# Nanobody variants against a sigma 54 modulation protein

The target was the sigma 54 modulation protein / S30EA ribosomal protein from Alphaproteobacteria.

Target sequence: MLVQINTDNRVEGNEVANAAIEERLRERLSRFADRLTRVEVHVRDVDGDRNGGQGIAVSLEARPAGGQPIAVNDQAATVDSAVAGALRKAVDILDRSFAKQDAVR

Starting nanobody, numbered sequentially rather than by an antibody scheme: EVQLVESGGGLVQPGRSLTLSCAASGSITSNDIMGWYRQAPGKQRELVAAIFGKGTLYADSVKGRFTISRDNAKNSIYLQMNSLRPEDTALYYCARVELNEPYTVYWGQGTQVTVSS

The predicted pose of the binder on its target:
């Protein structure tokens, strides 16, 4: 399972932050790792004033080995919270998607 | 407020070893993202090593020679530097990376490492 983390507008600390986020993705998605080829995460800074103090937006795309990609989004006040929210949504969708595939064959 | 205090720098001959220490104010948990950066004169500050959860990250130039570790009971991280080379000469900074809005890096004051004959 390839993991790619993309972040906007950061130079120092990005490499370490991205490595830490990748570790969290791999732990949270570990039971899907043999059915996923790629997980891509984008972390964006958004206007917190217009989003109730939720200045971080995360999008996550997961690519199953033989199926269509799954995409989720979340927004929160911190990177940590937005990533956690996106991961929870991804896990829920992957569980449902793979349960449907397994029920067919 | 986070304060980071480095120690253990000095003048050493090539091929020798040093251990750097960084004490943090407050508690360090296993989920904290911390690391060591270095800056040589006239160069940009660069990552040396980081520790986060059970994971570590090393710059290619130090892999196999340097080891980062953490002692939560002492609120400290360490950098064991073996087989030191003149190109390792730099001001070494302890850093804490927080995944908040935006990404925030807290820096120590730095400890000098000089590797020379």
């Amino acid at each position: 399972m390839l993991v790619q983390i993309n972040t906007d507008n950061r130079v120092e600390g990005n490499e370490v932050a991205n490595a830490a986020i990748e570790e969290r993705l791999r732990e949270r998605l570990s039971r899907f790792a043999d059915r996923l080829t790629r997980v891509e995460v984008h972390v964006r800074d958004v206007d917190g004033d217009r989003n109730g103090g939720q200045g971080i937006a995360v999008s996550l795309e997961a690519r199953p080995a033989g199926g269509q990609p799954i995409a989720v989004n979340d927004q929160a006040a911190t990177v940590d919270s937005a990533v956690a929210g996106a991961l929870r949504k991804a896990v829920d969708i992957l569980d449902r998607s793979f349960a449907k595939q397994d029920a067919v064959r | 407020e986070v304060q980071l205090v480095e120690s253990g720098g000095g003048l050493v001959q090539p091929g020798r070893s040093l251990t750097l220490s960084c004490a943090a104010s407050g508690s360090i948990t296993s989920n904290d993202i911390m690391g060591w950066y270095r800056q040589a004169p006239g160069k940009q500050r660069e990552l040396v090593a980081a520790i986060f959860g059970k994971g570590t990250l090393y710059a290619d130039s130090v892999k196999g020679r340097f080891t980062i570790s953490r002692d939560n009971a002492k609120n400290s991280i360490y950098l064991q530097m073996n087989s030191l080379r003149p190109e390792d000469t730099a001001l070494y900074y302890c850093a804490r990376v927080e995944l908040n809005e935006p990404y925030t890096v807290y820096w120590g004051q730095g400890t000098q490492v000089t590797v020379s004959s």

All structures and effects described here came from computation, and none was measured in an experiment.

## The CDR2 and CDR3 loops

The first design combined Phe52Ile/Leu57Ser/Tyr103Glu and gave a large predicted loss against the starting nanobody, which remained the baseline. In CDR2, Phe52 had rested on the target's helical Ala19, Ala20 and Glu23, and Leu57 on its Glu15. In CDR3, Tyr103 had touched target Thr7, Arg10, Ala17 and Val79. The variant could not be placed reliably on the target. It may have shed too much hydrophobic surface, but no single mutation could be blamed.

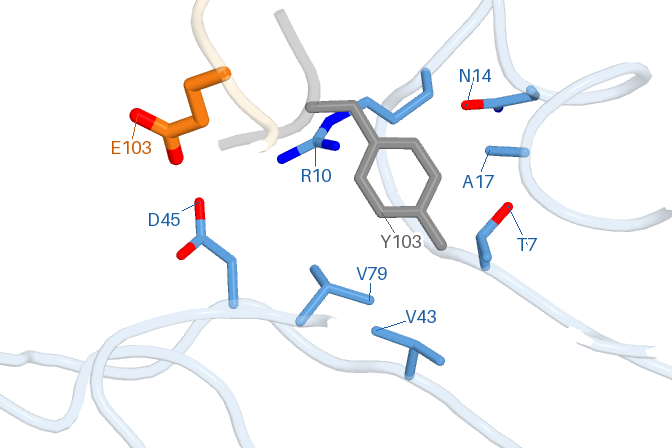
Tyr103Glu overlaid on the baseline pose near target Thr7, Arg10, Ala17 and Val79, with the old side chain gray, the new one orange and target residues blue. In every panel, a dashed line is a polar contact in that particular model; the text follows the consensus of the predictions, so the two can differ.

Leu99Phe, in CDR3, brought a large predicted loss. The leucine had nestled against target Ala17, Val79 and Asp80 while its backbone hydrogen-bonded to the backbones of the last two. With phenylalanine, no dependable binding mode emerged. A backbone held so close to the target probably left little room for a rigid ring.

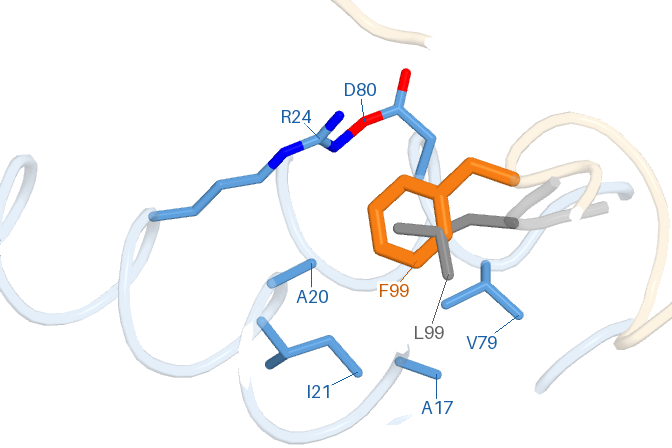
Leu99Phe among target Ala17, Ile21, Val79 and Asp80.

In CDR2, Gly55Ala produced a predicted loss. The backbones of binder Lys54 and Gly55 had both formed hydrogen bonds to target Glu23. Alanine leaned against that glutamate, but both bonds disappeared, suggesting that even an added methyl group disturbed the way the loop met the carboxylate.

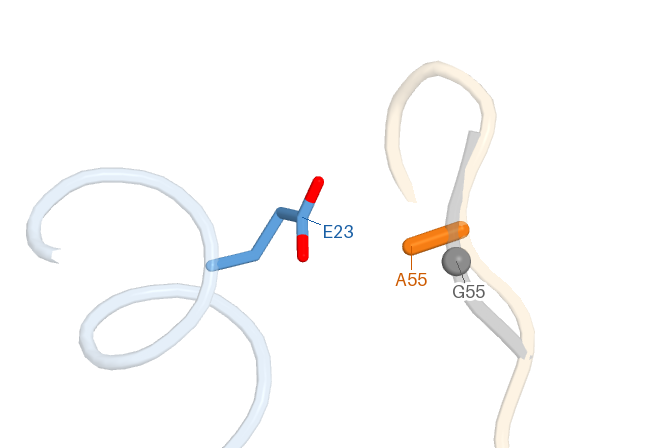
The binder's Gly55Ala beside target Glu23.

Tyr103Ile delivered a large predicted gain and became the baseline. Isoleucine kept the tyrosine's contacts with target Thr7 and Ala17, gave up Arg10 and Val79, and picked up Val11. The binder's framework Tyr37 also gained a hydrogen bond to the backbone of target Glu12. A compact, branched hydrophobic side chain seemed to fit between the target's loop and helix better than a long aromatic one.

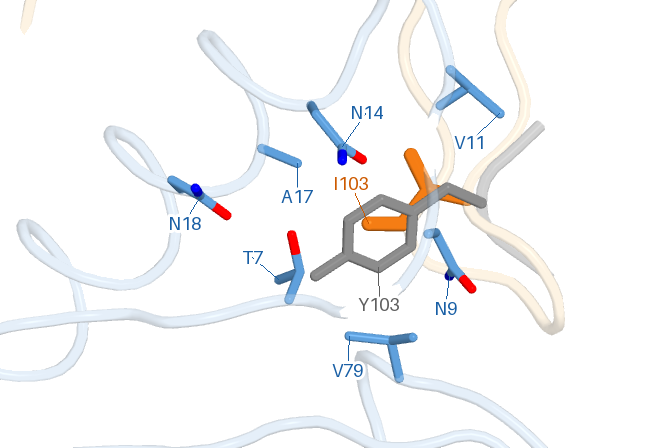
Tyr103Ile with target Thr7, Val11, Ala17 and Val79.

With Asn100Gly, the prediction was essentially unchanged, and the baseline stayed put. The CDR3 asparagine had only grazed target Ile56, Thr78 and Val79. Glycine made a main-chain hydrogen bond with the backbone of Val79, and binder Val97 reached target Ala17, but these additions brought no clear advantage.

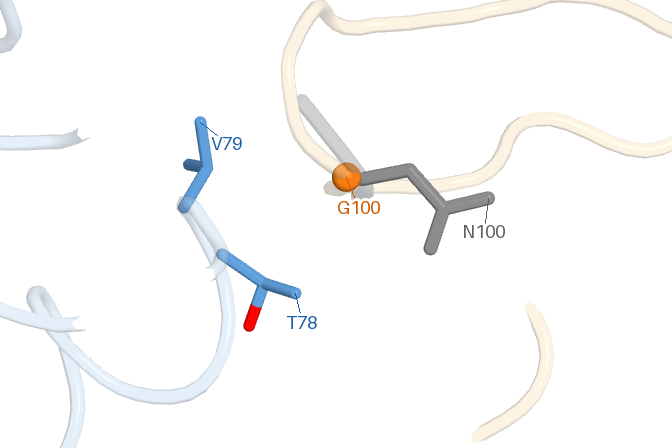
Asn100Gly next to target Thr78 and Val79.

## Around the target's Val16 and Ala17

Ala50Leu caused a large predicted loss. The small CDR2 alanine had sat directly against Val16 on the target helix, and the leucine variant had no convincing position on the target. Both side chains are hydrophobic, so size was the likely problem: the valine may already have filled the available space.

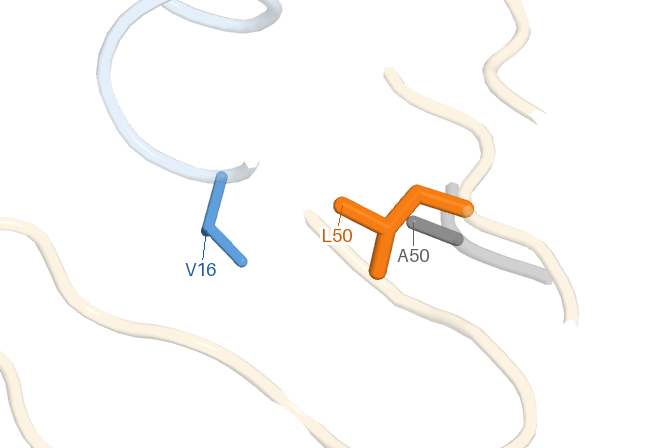
Ala50Leu facing target Val16.

The next design, Asn31Asp/Leu99Ile/Ile103Phe, showed a large predicted loss. In CDR1, position 31 lost its faint contact with target Arg24. Ile99 still touched target Ala17 and Val79 but lacked leucine's backbone hydrogen bonds, while Phe103 kept target Val11 and traded Thr7 and Ala17 for Gly13. Binder Tyr37 lost its hydrogen bond too. New contacts, including a bond from binder Asn100 to the backbone of target Asp80, did not compensate. CDR3 appeared to sit differently, though each mutation's share was unclear.

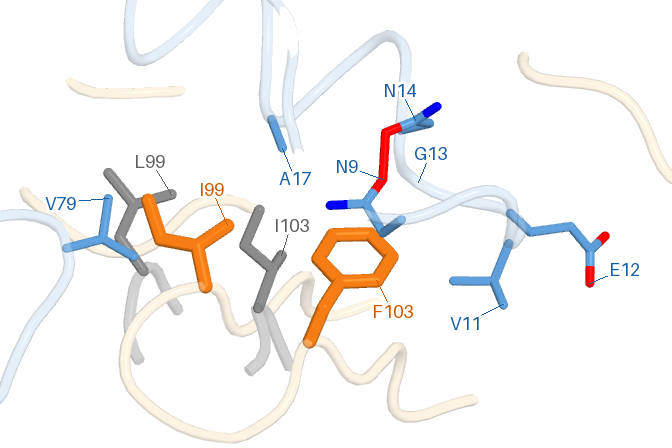
Leu99Ile and Ile103Phe near target Val11, Gly13, Ala17 and Val79.

Phe52Leu made little predicted difference and was not kept. Leucine still covered target Ala19 and Ala20, although it no longer reached Glu23, and binder Leu57 slipped off target Glu15. On this baseline, a smaller hydrophobic side chain was apparently enough for the two alanines.

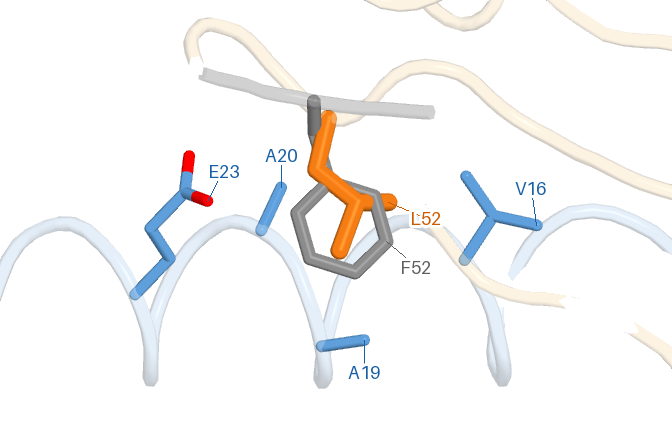
Phe52Leu over target Ala19, Ala20 and Glu23.

At the base of CDR3, Val97Met led to a predicted loss. Valine had touched only target Val16, whereas methionine spread to Gly13 and Ala17 as well. Binder Leu99 and Ile103 both lost contact with Ala17, Ile103 picked up target Val79, and the bond from binder Tyr37 to target Glu12 vanished. The longer side chain seemed to win its contacts by displacing its neighbors.

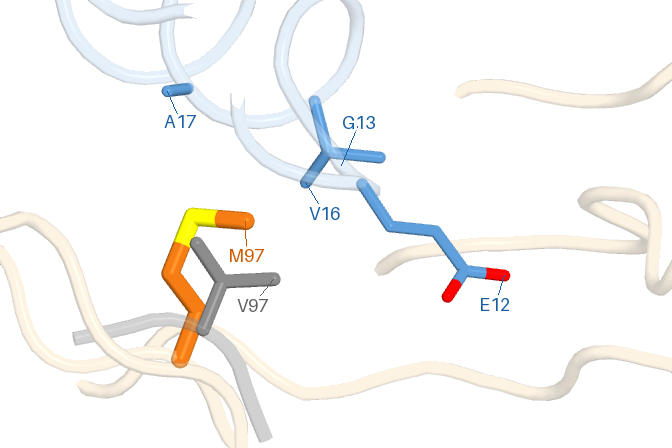
Val97Met alongside target Gly13, Val16 and Ala17.

## CDR1 and the other loops along the target helix

Ser30Asp/Asn31Arg/Asn100Gly yielded a predicted gain, and all three mutations joined Tyr103Ile in the baseline. Position 30 made no lasting target contact before or after. Where Asn31 had merely brushed target Arg24, Arg31 bonded to it through its own backbone and formed a salt bridge with target Asp80, at the price of bringing two positive arginines close together. Gly100 again bonded to the backbone of target Val79. Since Asn100Gly alone had been neutral, the salt bridge was a plausible explanation, but Asn31Arg was never tested by itself.

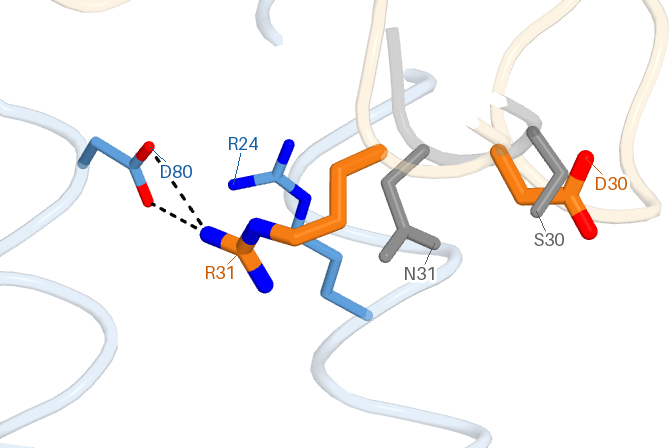
Asn31Arg and Ser30Asp with target Arg24 and Asp80.

Applied to this baseline, Phe52Leu resulted in a large predicted loss. Phenylalanine had still been lying on target Ala19, Ala20 and Glu23, and this time the leucine variant gave no trustworthy complex. The contacts did not explain why the same mutation had been tolerated earlier. A neutral result in one sequence need not carry over to a close relative.

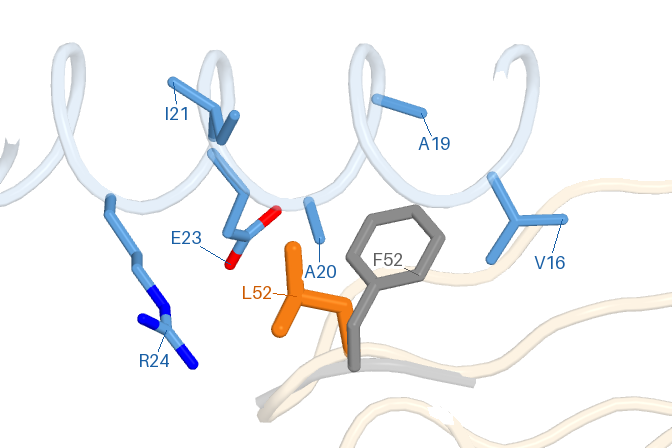
Phe52Leu superimposed on the baseline pose near target Ala19, Ala20 and Glu23.

For Arg31Thr/Gly100Thr/Ile103Pro, the outcome was a large predicted loss. Thr31 gave up the salt bridge to target Asp80 and the hydrogen bond to Arg24, and Thr100 lost the backbone bond to target Val79. Pro103 kept target Ala17 but moved from Asn9 and Val11 to Gly13 and Asn14. Binder Leu99 also lost its bond to Asp80, and the framework's hold on target Glu12 loosened. With so much changing together, the cost could not be assigned to one mutation.

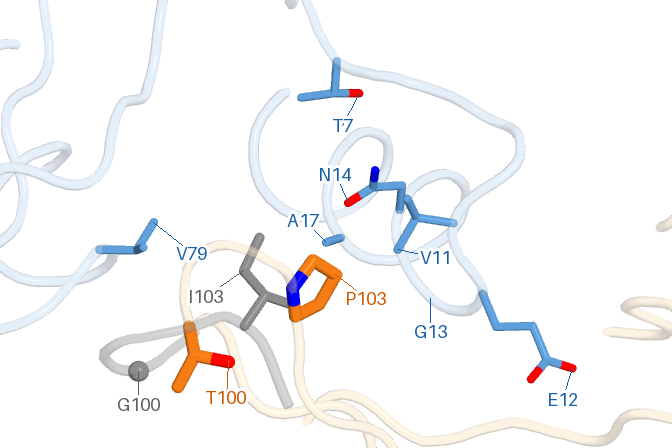
Ile103Pro and Gly100Thr near target Val11, Gly13, Asn14, Ala17 and Val79.

Ile33Phe, in CDR1, came out as a large predicted loss. Isoleucine had lain against target Ala20, and the variant could not be positioned with any certainty. An alanine lets a partner come very near the helix, so the larger ring may have had nowhere to go.

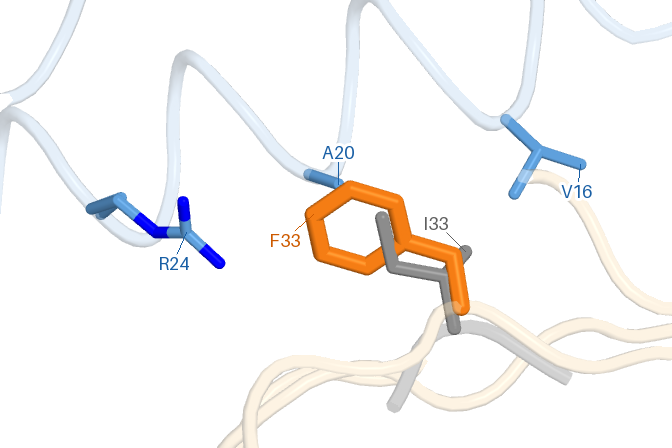
Ile33Phe opposite target Val16, Ala20 and Arg24.

## CDR3 between the target's loops and helices

Leu99Trp gave a large predicted loss. Leucine's close fit against target Ala17, Val79 and Asp80 was replaced by no reliable arrangement at all. As with phenylalanine here, a bulky aromatic group was probably the wrong shape for the space between the two helices.

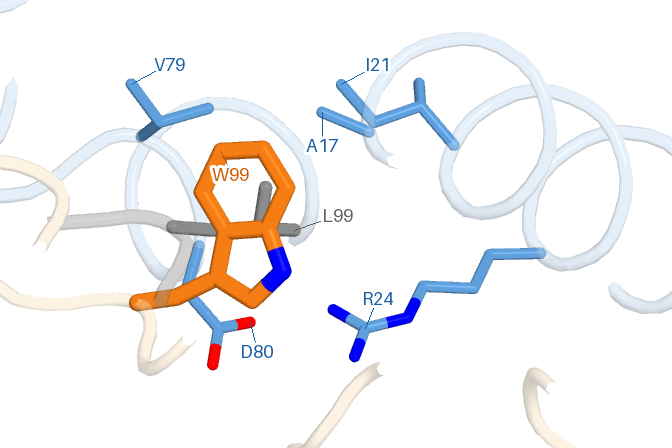
Leu99Trp overlaid on the baseline pose among target Ala17, Ile21, Val79 and Asp80.

At the same position, Leu99Tyr registered a large predicted loss. Tyrosine touched target Ala17, Ile21 and Val79 and hydrogen-bonded to the backbone of Ala17, but leucine's backbone bonds to Val79 and Asp80 were gone. Despite some new packing elsewhere, binder Arg31 and Tyr37 also lost their bonds to target Arg24 and Glu12, respectively. Making room for the ring seemed to shift much of the interface.

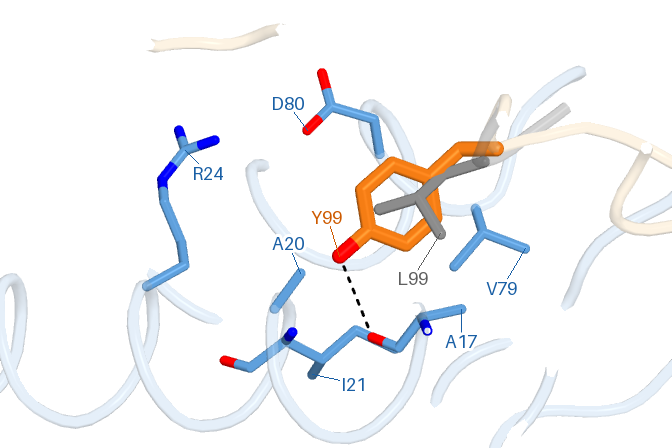
Leu99Tyr with target Ala17, Ile21, Val79 and Asp80.

Ile103Ala incurred a large predicted loss. Isoleucine had spanned target Asn9, Val11 and Ala17, whereas alanine sat against Gly13 and Asn14, bonding to the latter through its own backbone. Binder Val97 and Glu101 found new contacts, but Arg31 lost its bond to target Arg24, and Leu99 its bond to target Val79. A methyl group was probably too small to hold CDR3 in its former place.

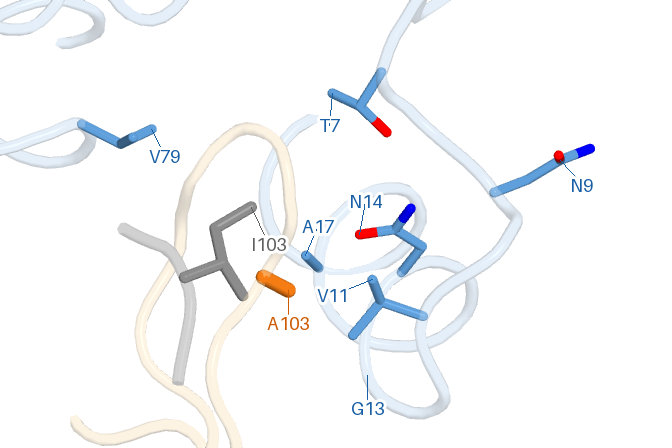
Ile103Ala near target Asn9, Val11, Gly13, Asn14 and Ala17.

Glu101Tyr left the prediction about level and was not carried forward. Glutamate had touched the target's Gly55 and Ile56 and bonded to that glycine's backbone. Tyrosine kept the packing, extended it to target Asp45 and made its hydrogen bond there instead. Removing a negative charge near an aspartate can help, but here one set of interactions seemed as good as the other.

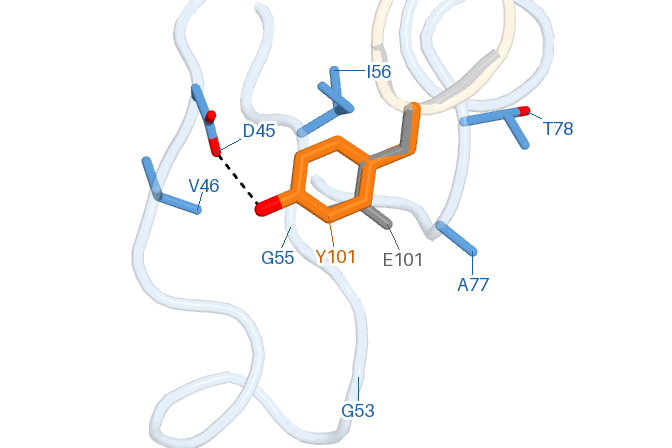
Glu101Tyr beside the target's Asp45, Gly55 and Ile56.

With Ile103Gly came a large predicted loss. Of isoleucine's contacts with target Asn9, Val11 and Ala17, only a faint touch on Val11 survived. Binder Tyr37 lost its bond to target Glu12, binder Arg45 its packing there, and Leu99 its backbone bond to target Val79. Like the alanine result, this suggested that the side chain at 103 helped seat the residues around it.

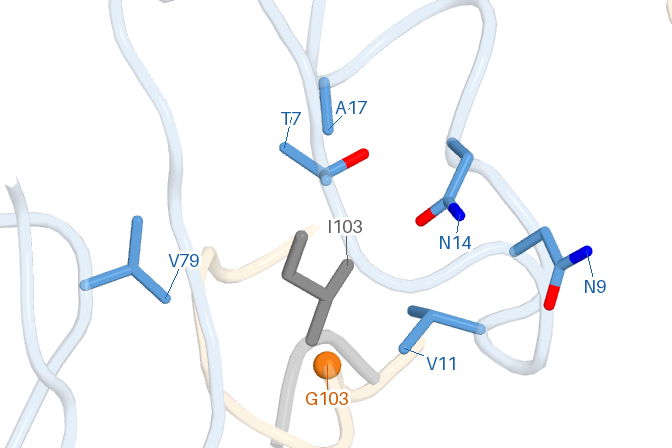
Ile103Gly with target Asn9, Val11, Ala17 and Val79.

Pro102Arg produced a predicted gain and was kept. Proline had scarcely reached target Asn9, and arginine made no consistent target contact. Binder Tyr37 lost its bond to target Glu12, Arg45 its packing on the same residue, and Glu101 its packing on the target's Gly55. The contacts therefore did not explain the gain. Freeing the loop from proline's backbone constraint was one untested possibility.

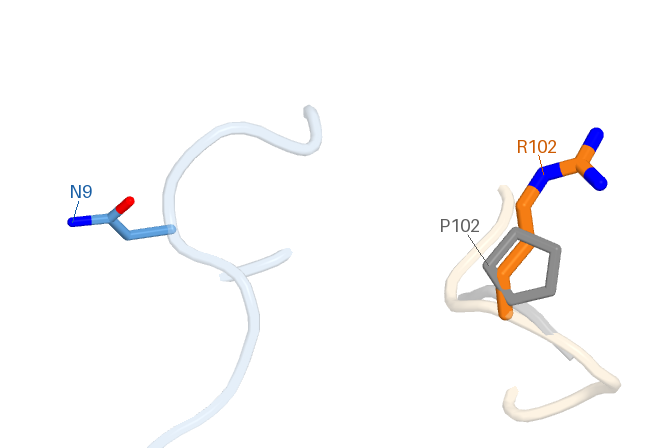
Pro102Arg near target Asn9.

## The whole interface

The best design carried Ser30Asp/Asn31Arg/Asn100Gly/Pro102Arg/Tyr103Ile. It showed a large predicted gain over the starting nanobody, and its interface was modelled with confidence.

Final sequence: EVQLVESGGGLVQPGRSLTLSCAASGSITDRDIMGWYRQAPGKQRELVAAIFGKGTLYADSVKGRFTISRDNAKNSIYLQMNSLRPEDTALYYCARVELGERITVYWGQGTQVTVSS

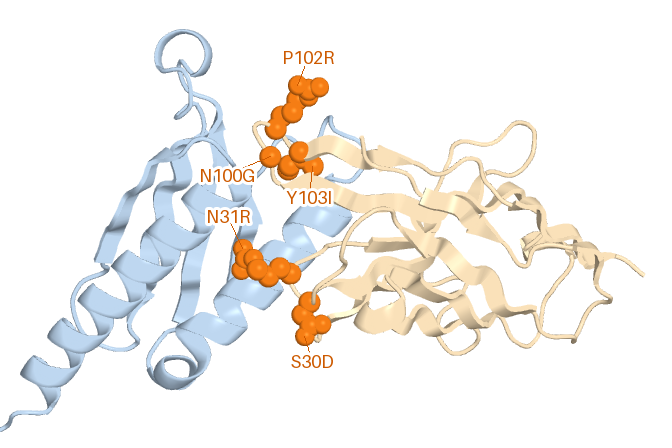
The final complex, with the target pale blue, the nanobody pale orange and the side chains that differ from the start as orange spheres.

The predictions favored a closely fitted hydrophobic surface along the target helix from Glu15 to Glu23. Binder Leu47, Ala50 and Val97 surrounded target Val16, Leu57 met target Glu15, and Ile33 and Phe52 covered the area around target Ala20. Enlarging binder positions 33, 50 or 97 was costly, while phenylalanine was the safer choice at 52. Glycine fared better than alanine at binder position 55, although its bond to target Glu23 was not among the final contacts.

In CDR3, they favored medium-sized aliphatic side chains: leucine at 99, with its backbone bonded to target Val79 and Asp80, and isoleucine at 103, against target Val11 and Ala17. Positions 101 and 102 seemed less tied to particular target contacts. Around this core, the best design had a backbone bond from Gly100 to target Val79 and a salt bridge from Arg31 to target Asp80, both from a combined set of mutations. Its framework held target Glu12 through a salt bridge from Arg45 and packing from Trp107.

By these predictions, the things to avoid were aromatic rings at binder position 99, either a tyrosine or a very small residue at 103, and extra bulk that made new contacts at the expense of existing backbone hydrogen bonds.